# Tuning an antibody Fv against an HTH HARE-type domain

The target is an HTH HARE-type domain-containing protein from Mycoplasmatota, possibly just one domain of it. The site spans a helix, the loop and strand that follow it, and a patch where the C-terminal region meets the N-terminal helix.

Target sequence: MKTMLDVAIEFLLEKSGGSQYMEFDTIFDEVEAQLKPKWEKEAAQKELDYSKIRQNKIGELYRLLTVDSRFERNNQGLWITREGFE

Starting antibody Fv: VH: QVQLQQSGPRLVRPSQTLSLTCAISGDSISSSTVDWSWIRQSPSRGLEWLGRTFLLLRWSNDYAVSVKSRITVNPDTSRNQFTLQLNSVTPEDTALYYCARARYEDGEIAFYYWGQGTLVTVSS VL: QSALTQPASVSGSPGQSITISCTGTSSDVRIIITLTWYQQHPDKAPKVLLYYDDGQFSGVSSRFSGSKSGNTASLTISGLQAEDQADYHCSSVDSSRNWVFGGGTKLTVL

Here is the predicted structure of the unmutated complex.
């Protein structure tokens, strides 16, 4: 079962062999695309609107990218994996 | 259940290398959502993160500036363990040493699993 | 020395509330968004007590609560009990993604 971090890592590594910098929103859109069925189920189980779950996931992904040294952020606020960072 | 078991000497002479081992059970060292760290604790400096090893496409390391010139953290995938080597020790390196796992998933970003601790004394 | 500053000690009587502060020396938002509090009893490893997530602190007990304002986070322990006597550490990640800990706070229950 893939986590948000698994999806983000795979996505960044697939783009130009991990050498393409990406906007946070682009990474999040891919994470959402792959995990949306799980998040919809979570929203139903918690009796919350999907938009609330989605907002929580945005914040969570940002924290993960910020603290996990597998990711780097350049001066323009774009993200890449550590392997692609220059 | 994840468990971290430490081993290594408790007395090390000044100028020698401090070496400790952390054996992992209940998890794989090659897990993609964690990193494996060494943290020490002394009365004068409190808790001090020393460094980590982690896997992406290859094994990588990060080290605290205070020890970067003397430290190595190595994974050993065949034994499911990782090691600390700290070169050229002085009495200032006397501390309680912990290994720990940081988890990076499901919104939980913290050291939830710690080894039992190894008190290392650096003295002549 | 530490990027996170804590008082060395605090004390309180059973039933009172006490607060332990943790102040960052940087305005880096990452320090604030990744803050975690640990409790450590003698001869034991630190244990996660509270962590910051989605604009809120979360933890394992209702007597422990967290807050932050600017570059300072606070741990509040209500209904102080004898078993709360321990060391308390805050931690975060610096701009280089290295983990940093505060100097620790010894709580004495009188």
């Amino acid at each position: 079962m893939k986590t948000m971090l698994d999806v983000a890592i795979e996505f960044l590594l697939e783009k130009s062999g991990g050498s393409q910098y990406m906007e946070f929103d682009t990474i999040f859109d891919e994470v959402e695309a792959q995990l949306k069925p799980k998040w919809e189920k979570e929203a139903a189980q918690k009796e919350l609107d999907y938009s609330k779950i989605r907002q929580n996931k945005i914040g969570e992904l940002y924290r993960l990218l910020t603290v996990d040294s597998r990711f780097e952020r350049n001066n323009q606020g774009l993200w890449i994996t550590r392997e692609g960072f220059e | 259940q994840v468990q971290l078991q430490q081993s290594g000497p408790r007395l090390v002479r000044p100028s020698q290398t401090l070496s400790l081992t952390c054996a992992i059970s209940g998890d794989s060292i090659s897990s993609s959502t964690v990193d494996w760290s060494w943290i020490r604790q002394s009365p004068s400096r409190g808790l001090e993160w020393l460094g980590r090893t982690f896997l992406l496409l290859r094994w990588s390391n990060d080290y605290a500036v205070s020890v970067k010139s003397r430290i190595t953290v190595n994974p050993d995938t065949s034994r499911n363990q990782f090691t600390l080597q700290l070169n050229s020790v002085t009495p200032e390196d006397t501390a309680l040493y912990y290994c720990a796992r940081a988890r990076y998933e499901d919104g939980e970003i913290a050291f939830y699993y710690w080894g039992q601790g190894t008190l290392v004394t650096v003295s002549s | 020395q530490s990027a996170l500053t804590q008082p060395a000690s605090v004390s309180g009587s059973p039933g009172q509330s006490i607060t332990i502060s943790c102040t960052g020396t940087s305005s880096d938002v990452r320090i604030i968004i990744t803050l975690t509090w640990y409790q450590q009893h003698p001869d034991k490893a630190p244990k996660v007590l509270l962590y910051y997530d989605d604009g809120q602190f979360s933890g394992v007990s209702s007597r422990f609560s967290g807050s932050k304002s600017g570059n300072t986070a606070s741990l509040t322990i209500s209904g102080l009990q004898a078993e709360d006597q321990a060391d308390y550490h805050c931690s975060s990640v610096d701009s280089s993604r290295n983990w940093v800990f505060g100097g620790g706070t010894k709580l004495t229950v009188l």

Numbering is sequential along each chain rather than following an antibody scheme. All structures and binding effects here come from a computational model, not from measurements. Each candidate is built on the running best, initially the starting Fv, and compared with it.

## Around the target's D68–R70 loop

The first candidate combines heavy-chain L56F with light-chain R97K and is less likely to bind, by the model. Heavy-chain L56, in CDR-H2, rests against target L13, R70, T81 and E83. Light-chain R97, in CDR-L3, hydrogen bonds to the target backbone at L65, T66, D68 and F71. The variant cannot be placed reliably, so its new contacts are unknown.

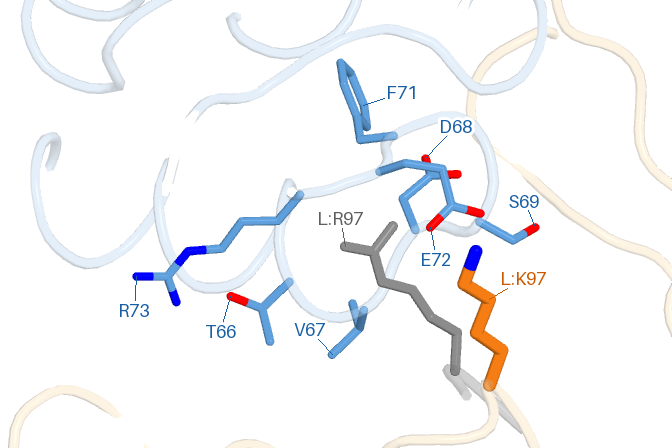
Light-chain R97K is overlaid on the earlier pose near target T66–R73, with the old side chain gray, the new one orange and target residues blue. Only one of the repeated predictions is pictured each time, with dashes for its possible hydrogen bonds; only those that persist from model to model count as bonds in the text.

Pairing light-chain V93L with light-chain R97K is predicted to be harmful. Leucine touches target V67 just as valine does, while lysine keeps the backbone bonds to target D68 and F71 but drops those to L65 and T66. Heavy-chain I109 also loses contact with target L64. Either loss could contribute.

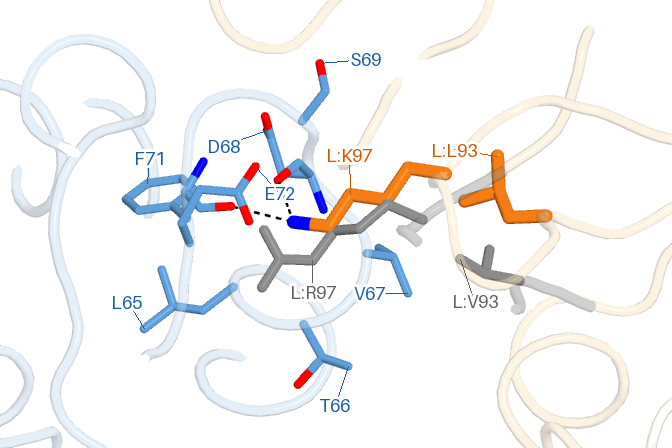
Light-chain V93L and R97K are shown beside target L65–E72.

With heavy-chain F54W and light-chain R97A, the model rates binding far less likely. Heavy-chain F54 normally lies against target S69, R70 and R82, and tryptophan needs more room. Alanine cannot supply arginine's side-chain hydrogen bonds. Both are plausible costs, but there is no dependable structure to check them against.

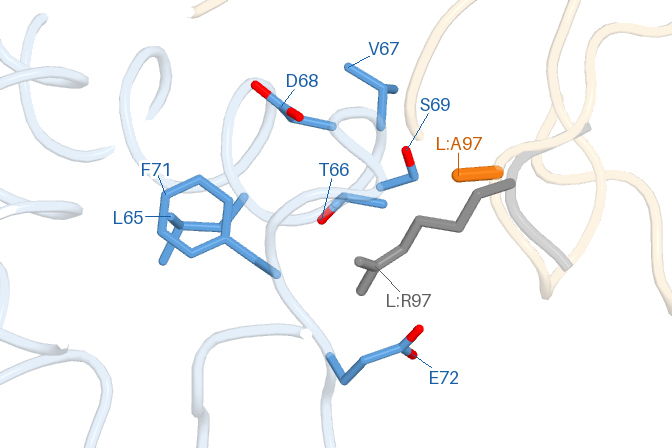
Light-chain R97A is superimposed on the earlier pose beside target L65–E72.

Heavy-chain F54E plus heavy-chain G107Q is predicted to be very harmful. The first change trades an aromatic packing surface for a carboxylate. The second adds a side chain to a CDR-H3 glycine whose backbone hydrogen bonds to target E60, which might restrict the loop's shape. The resulting arrangement is uncertain.

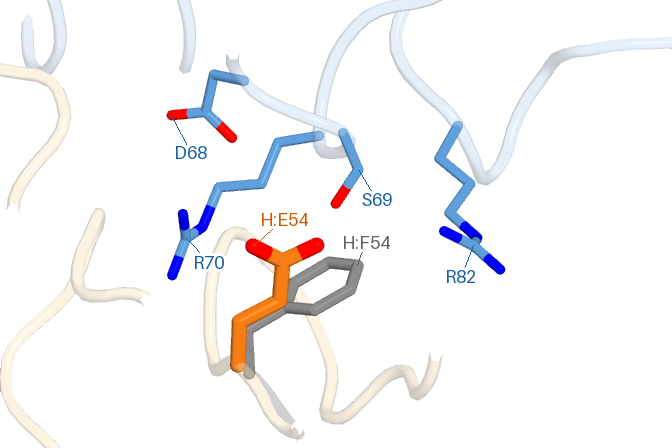
Heavy-chain F54E is placed on the earlier pose near target D68, S69, R70 and R82.

A candidate carrying heavy-chain G107Y and light-chain R97K is far less likely to bind, by the model. A bulky ring replaces the glycine next to target E60, and a shorter donor replaces the arginine at the target loop. Crowding in CDR-H3 is possible, though no trustworthy complex emerges to show it.

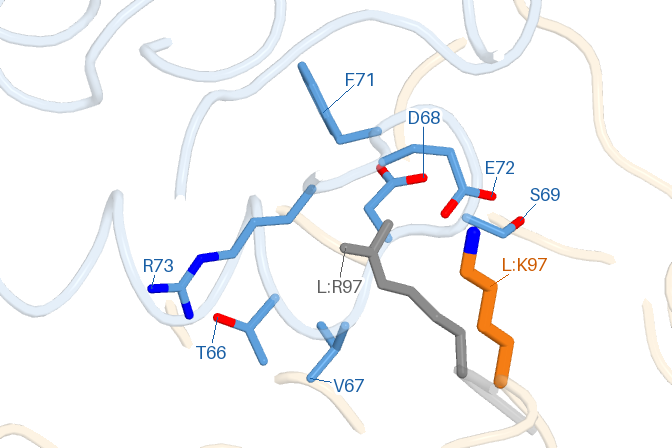
Light-chain R97K appears on the earlier pose alongside target T66–R73.

Combining heavy-chain F54E with heavy-chain Y104H is predicted to be harmful. This removes the ring against target S69, R70 and R82 and shrinks the one against target D68. The new contacts cannot be assigned, although both glutamate results fit the idea that heavy-chain position 54 prefers a nonpolar side chain.

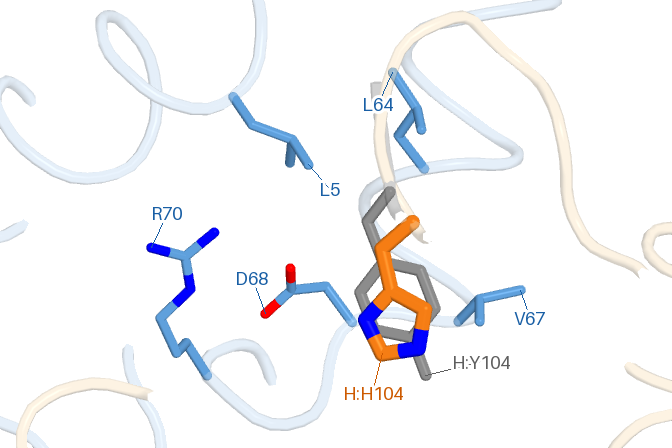
Heavy-chain Y104H is drawn with target L5, L64, V67, D68 and R70.

Heavy-chain T33A together with light-chain R97K makes the Fv more likely to bind, by the model. In CDR-H1, threonine leans on target L5, whereas alanine only grazes target R70. Lysine keeps hydrogen bonds to the target backbone at L65, D68 and F71, as suits a positive donor facing carbonyls. These contacts do not explain the gain, but they come with a useful lesson: R97K can appear in several poorer pairs and still belong to a better design. Both changes enter the running best.

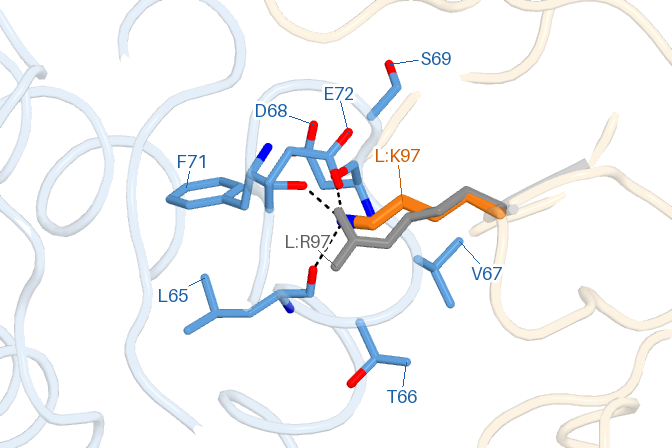
Light-chain R97K is shown against target L65–E72.

## The flanks near target E60 and E83

The pairing of heavy-chain S32K and light-chain D54I is predicted to be harmful. The serine skims target R70, and the aspartate touches target N56 while sitting near the like-charged E60. Neither replacement holds a contact. Elsewhere, heavy-chain R58 stops packing against target E83, heavy-chain N61 loses its bond to target R82, and light-chain I33 leaves target R63. These wider shifts may outweigh any relief from repulsion.

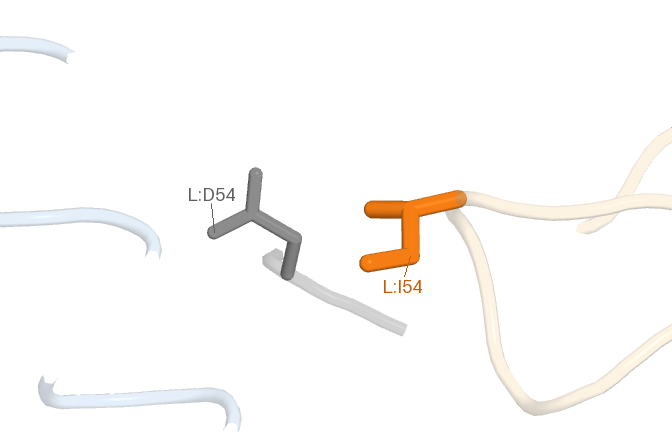
Light-chain D54I is shown with the old binder overlaid on the new pose and no target residue near enough to draw.

By the model, heavy-chain R58N with heavy-chain G107R is far less likely to bind. Asparagine still hydrogen bonds to target E83 but gives up arginine's packing there and its salt bridge to target E86. The new arginine pairs with target E60, yet also approaches the positive target K57. Heavy-chain F54 and N61 both lose contacts with target R82, so the added salt bridge seems a poor trade.

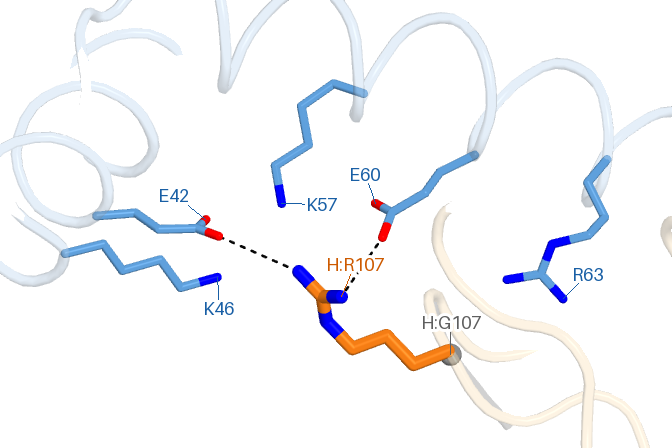
Heavy-chain G107R is drawn among target E42, K46, K57, E60 and R63.

Introducing heavy-chain S60F and light-chain I33D is predicted to be helpful. Serine touches only target R82, whereas phenylalanine covers R82 and E83, plausibly using the carbon stretches of these charged side chains as a packing surface. Aspartate gives up isoleucine's packing against target Y62, R63 and T66 and merely brushes R63. Heavy-chain R58 also loses its packing on target E83. The ring is an attractive explanation, but neither change is tested alone, and both pass into the running best.

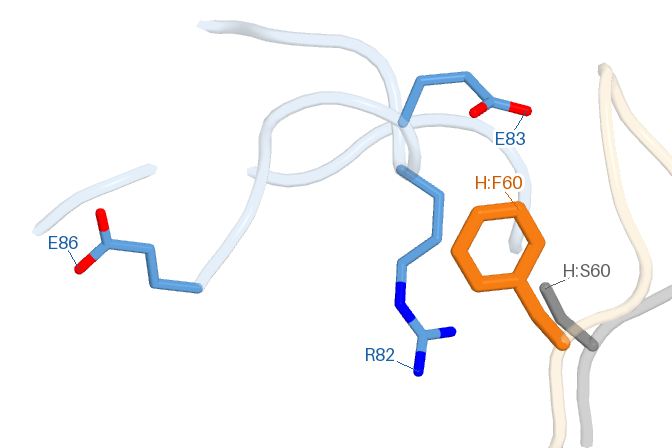
Heavy-chain S60F is shown next to target R82, E83 and E86.

## The central helix and the L13 patch

Light-chain D53Y with light-chain K97Y is predicted to be harmless, with no real gain, so the running best stays. Position 53 loses its salt bridge to target R63, and heavy-chain N61 loses its bond to target R82. Tyrosine at 97 keeps the backbone bonds to target L65 and F71, drops those to T66 and D68, and lies more broadly across the loop. That extra packing may offset the losses.

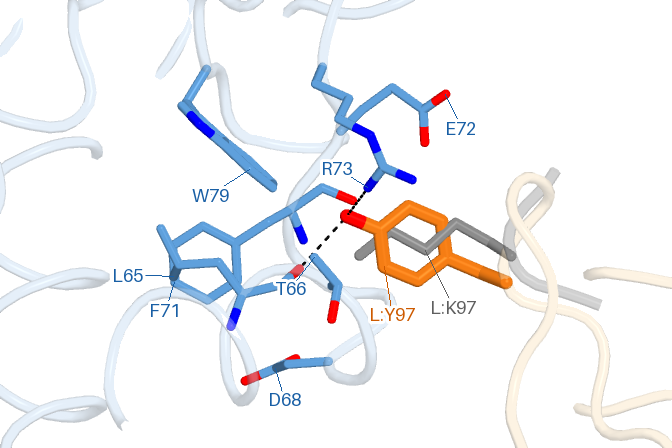
Light-chain K97Y appears with target L65, T66, D68, F71, E72 and W79.

Changing both heavy-chain L57Y and heavy-chain Y104I leaves the Fv far less likely to bind, by the model. Tyrosine retains leucine's contact with target L13 and bonds to the target backbone at R82–G84, while isoleucine keeps target D68 and adds V67. However, heavy-chain L56 comes away from target L13 and E83, and heavy-chain R58 rearranges its bonding to E83. The cost may lie in these disturbed neighbours.

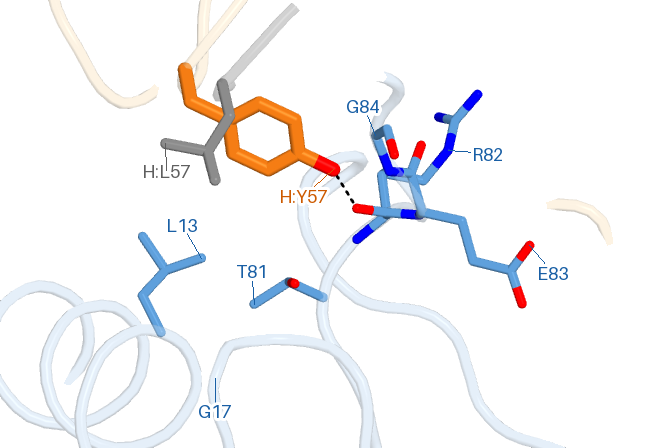
Heavy-chain L57Y is drawn near target L13, G17 and T81–G84.

For light-chain R30Y plus light-chain K97M, the predicted effect is harmful. Position 30 exchanges a hydrogen bond and packing at target Y62 for packing on T66 and R73. Methionine touches target T66, E72 and W79 but cannot donate lysine's hydrogen bonds. Light-chain W99 gains contact with target V67, and light-chain D53 loses its salt bridge. Set beside the tyrosine result, this suggests that light-chain position 97 benefits from a donor.

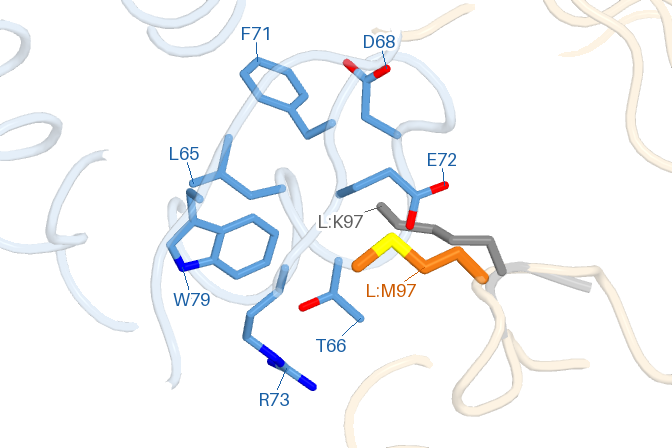
Light-chain K97M is shown with target L65, T66, D68, F71, E72 and W79.

Heavy-chain L56T combined with heavy-chain N61L is predicted to be very harmful. In the running best, L56 reaches target I9, L13, R70 and E83. The shorter threonine keeps only R70 and E83, missing the hydrophobic residues. Position 61 loses its backbone bond to target R82, heavy-chain L57 leaves target L13, and both L57 and R58 lose backbone bonds to target E83. Much of CDR-H2 appears to loosen together.

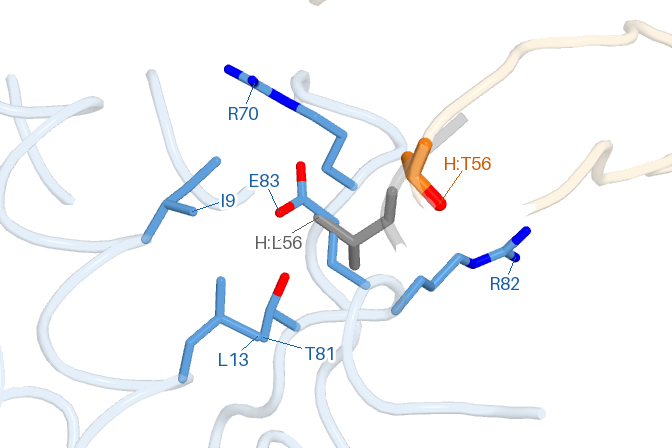
Heavy-chain L56T is pictured among target I9, L13, R70 and T81–E83.

The candidate with heavy-chain R52K and heavy-chain Y104F is about as likely to bind as the running best, by the model, and is not kept. Lysine hydrogen bonds to target S69 where arginine packs against it. Phenylalanine maintains tyrosine's contact with target D68 and adds V67, suggesting that the hydroxyl is dispensable.

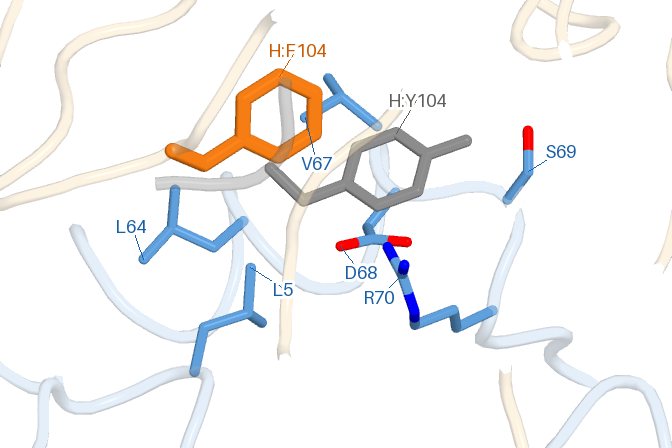
Heavy-chain Y104F is shown near target L5, L64 and V67–R70.

Together, heavy-chain L56S and light-chain T34Y are predicted to be very harmful. Serine holds none of leucine's contacts around target I9 and L13, and tyrosine loses threonine's contact with target V67. Heavy-chain R52 also leaves target S69, and heavy-chain R58 loses its backbone bond and salt bridge to target E83. One replacement may be too small and the other too large, but their effects cannot be separated.

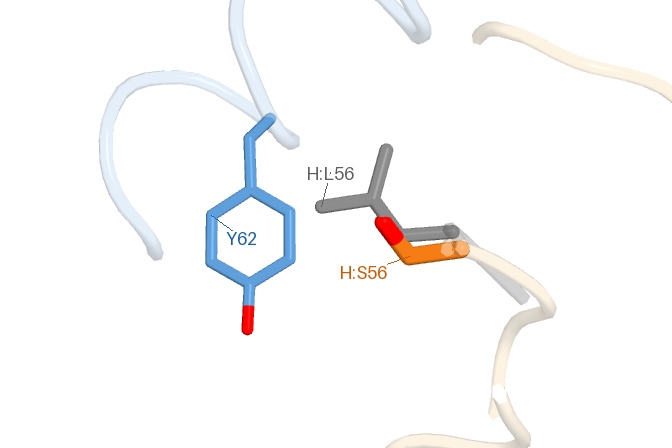
Heavy-chain L56S is shown with target Y62, with the old binder overlaid on the new pose.

With heavy-chain L56D and heavy-chain E105V, binding is far less likely, by the model. The original glutamate has only glancing contact with target L5 and L64, whereas the leucine sits against target I9 and L13. A carboxylate would probably be uncomfortable on that hydrophobic patch, particularly beside target E83, although the variant has no reliable placement to confirm this.

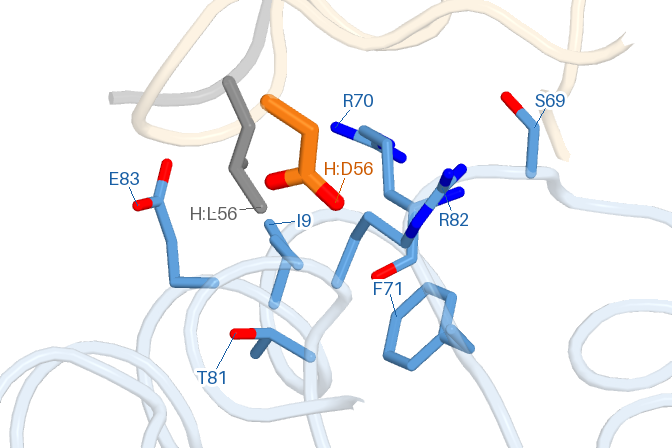
Heavy-chain L56D is laid onto the earlier pose near target I9, S69–F71 and T81–E83.

## The charged edge at target E60 and R63

Heavy-chain D106T alongside light-chain D53E is predicted to be harmless but no improvement, leaving the running best unchanged. Heavy-chain position 106 makes only marginal contact either way. The glutamate loses aspartate's salt bridge to target R63 and approaches the like-charged E60. Light-chain D54 may compensate through a new salt bridge to target K57 and a backbone bond to E60, though it also nears the acidic target E42.

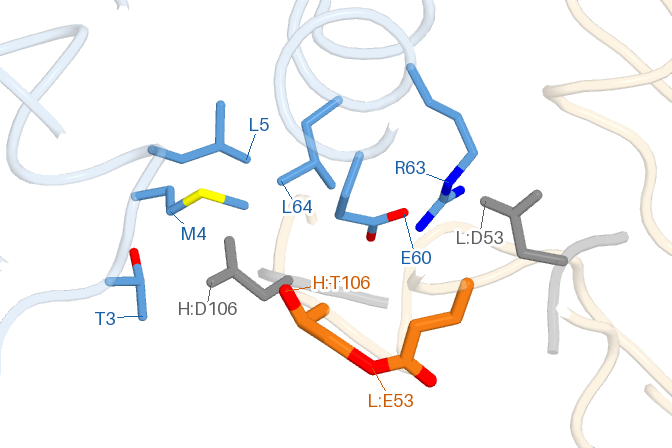
Light-chain D53E and heavy-chain D106T are drawn with target T3–L5, E60, R63 and L64.

## The interface as a whole

The overall best carries heavy-chain T33A and S60F with light-chain I33D and R97K. By the model, it is far more likely to bind than the starting Fv, and its interface is predicted with confidence.

Final sequence: VH: QVQLQQSGPRLVRPSQTLSLTCAISGDSISSSAVDWSWIRQSPSRGLEWLGRTFLLLRWFNDYAVSVKSRITVNPDTSRNQFTLQLNSVTPEDTALYYCARARYEDGEIAFYYWGQGTLVTVSS VL: QSALTQPASVSGSPGQSITISCTGTSSDVRIIDTLTWYQQHPDKAPKVLLYYDDGQFSGVSSRFSGSKSGNTASLTISGLQAEDQADYHCSSVDSSKNWVFGGGTKLTVL

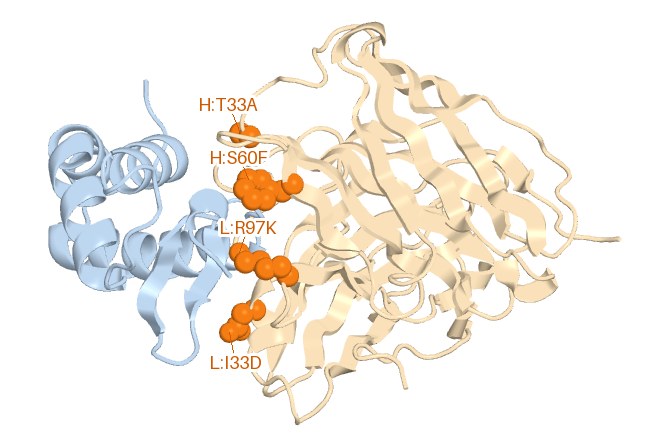
The whole complex shows the target in pale blue and the binder in pale orange, with side chains that differ from the start as orange spheres.

Because every candidate pairs changes, preferences at single positions are inferences. The predictions favor a hydrophobic CDR-H2, with heavy-chain L56 and L57 on the target patch around L13, heavy-chain F54 against target S69, R70 and R82, and heavy-chain F60 over target R82 and E83. Backbone hydrogen bonds surround this packing, as do salt bridges from heavy-chain R58 to target E83 and heavy-chain D62 to target R82.

Along the target's L65–F71 backbone, they favor a hydrogen bond donor at light-chain position 97, such as lysine, with tyrosine apparently tolerated. Target V67 is covered by the modest side chains of light-chain T34 and V93 and heavy-chain I109, while target D68 accepts tyrosine or phenylalanine at heavy-chain position 104. The salt bridge to target R63 looks replaceable.

The predictions argue against small or charged residues at heavy-chain position 56, enlarging heavy-chain F54, L56 or L57, and putting long or bulky side chains in place of heavy-chain G107. Above all, they disfavor gaining a local contact at the price of pulling CDR-H2 off target L13 and E83.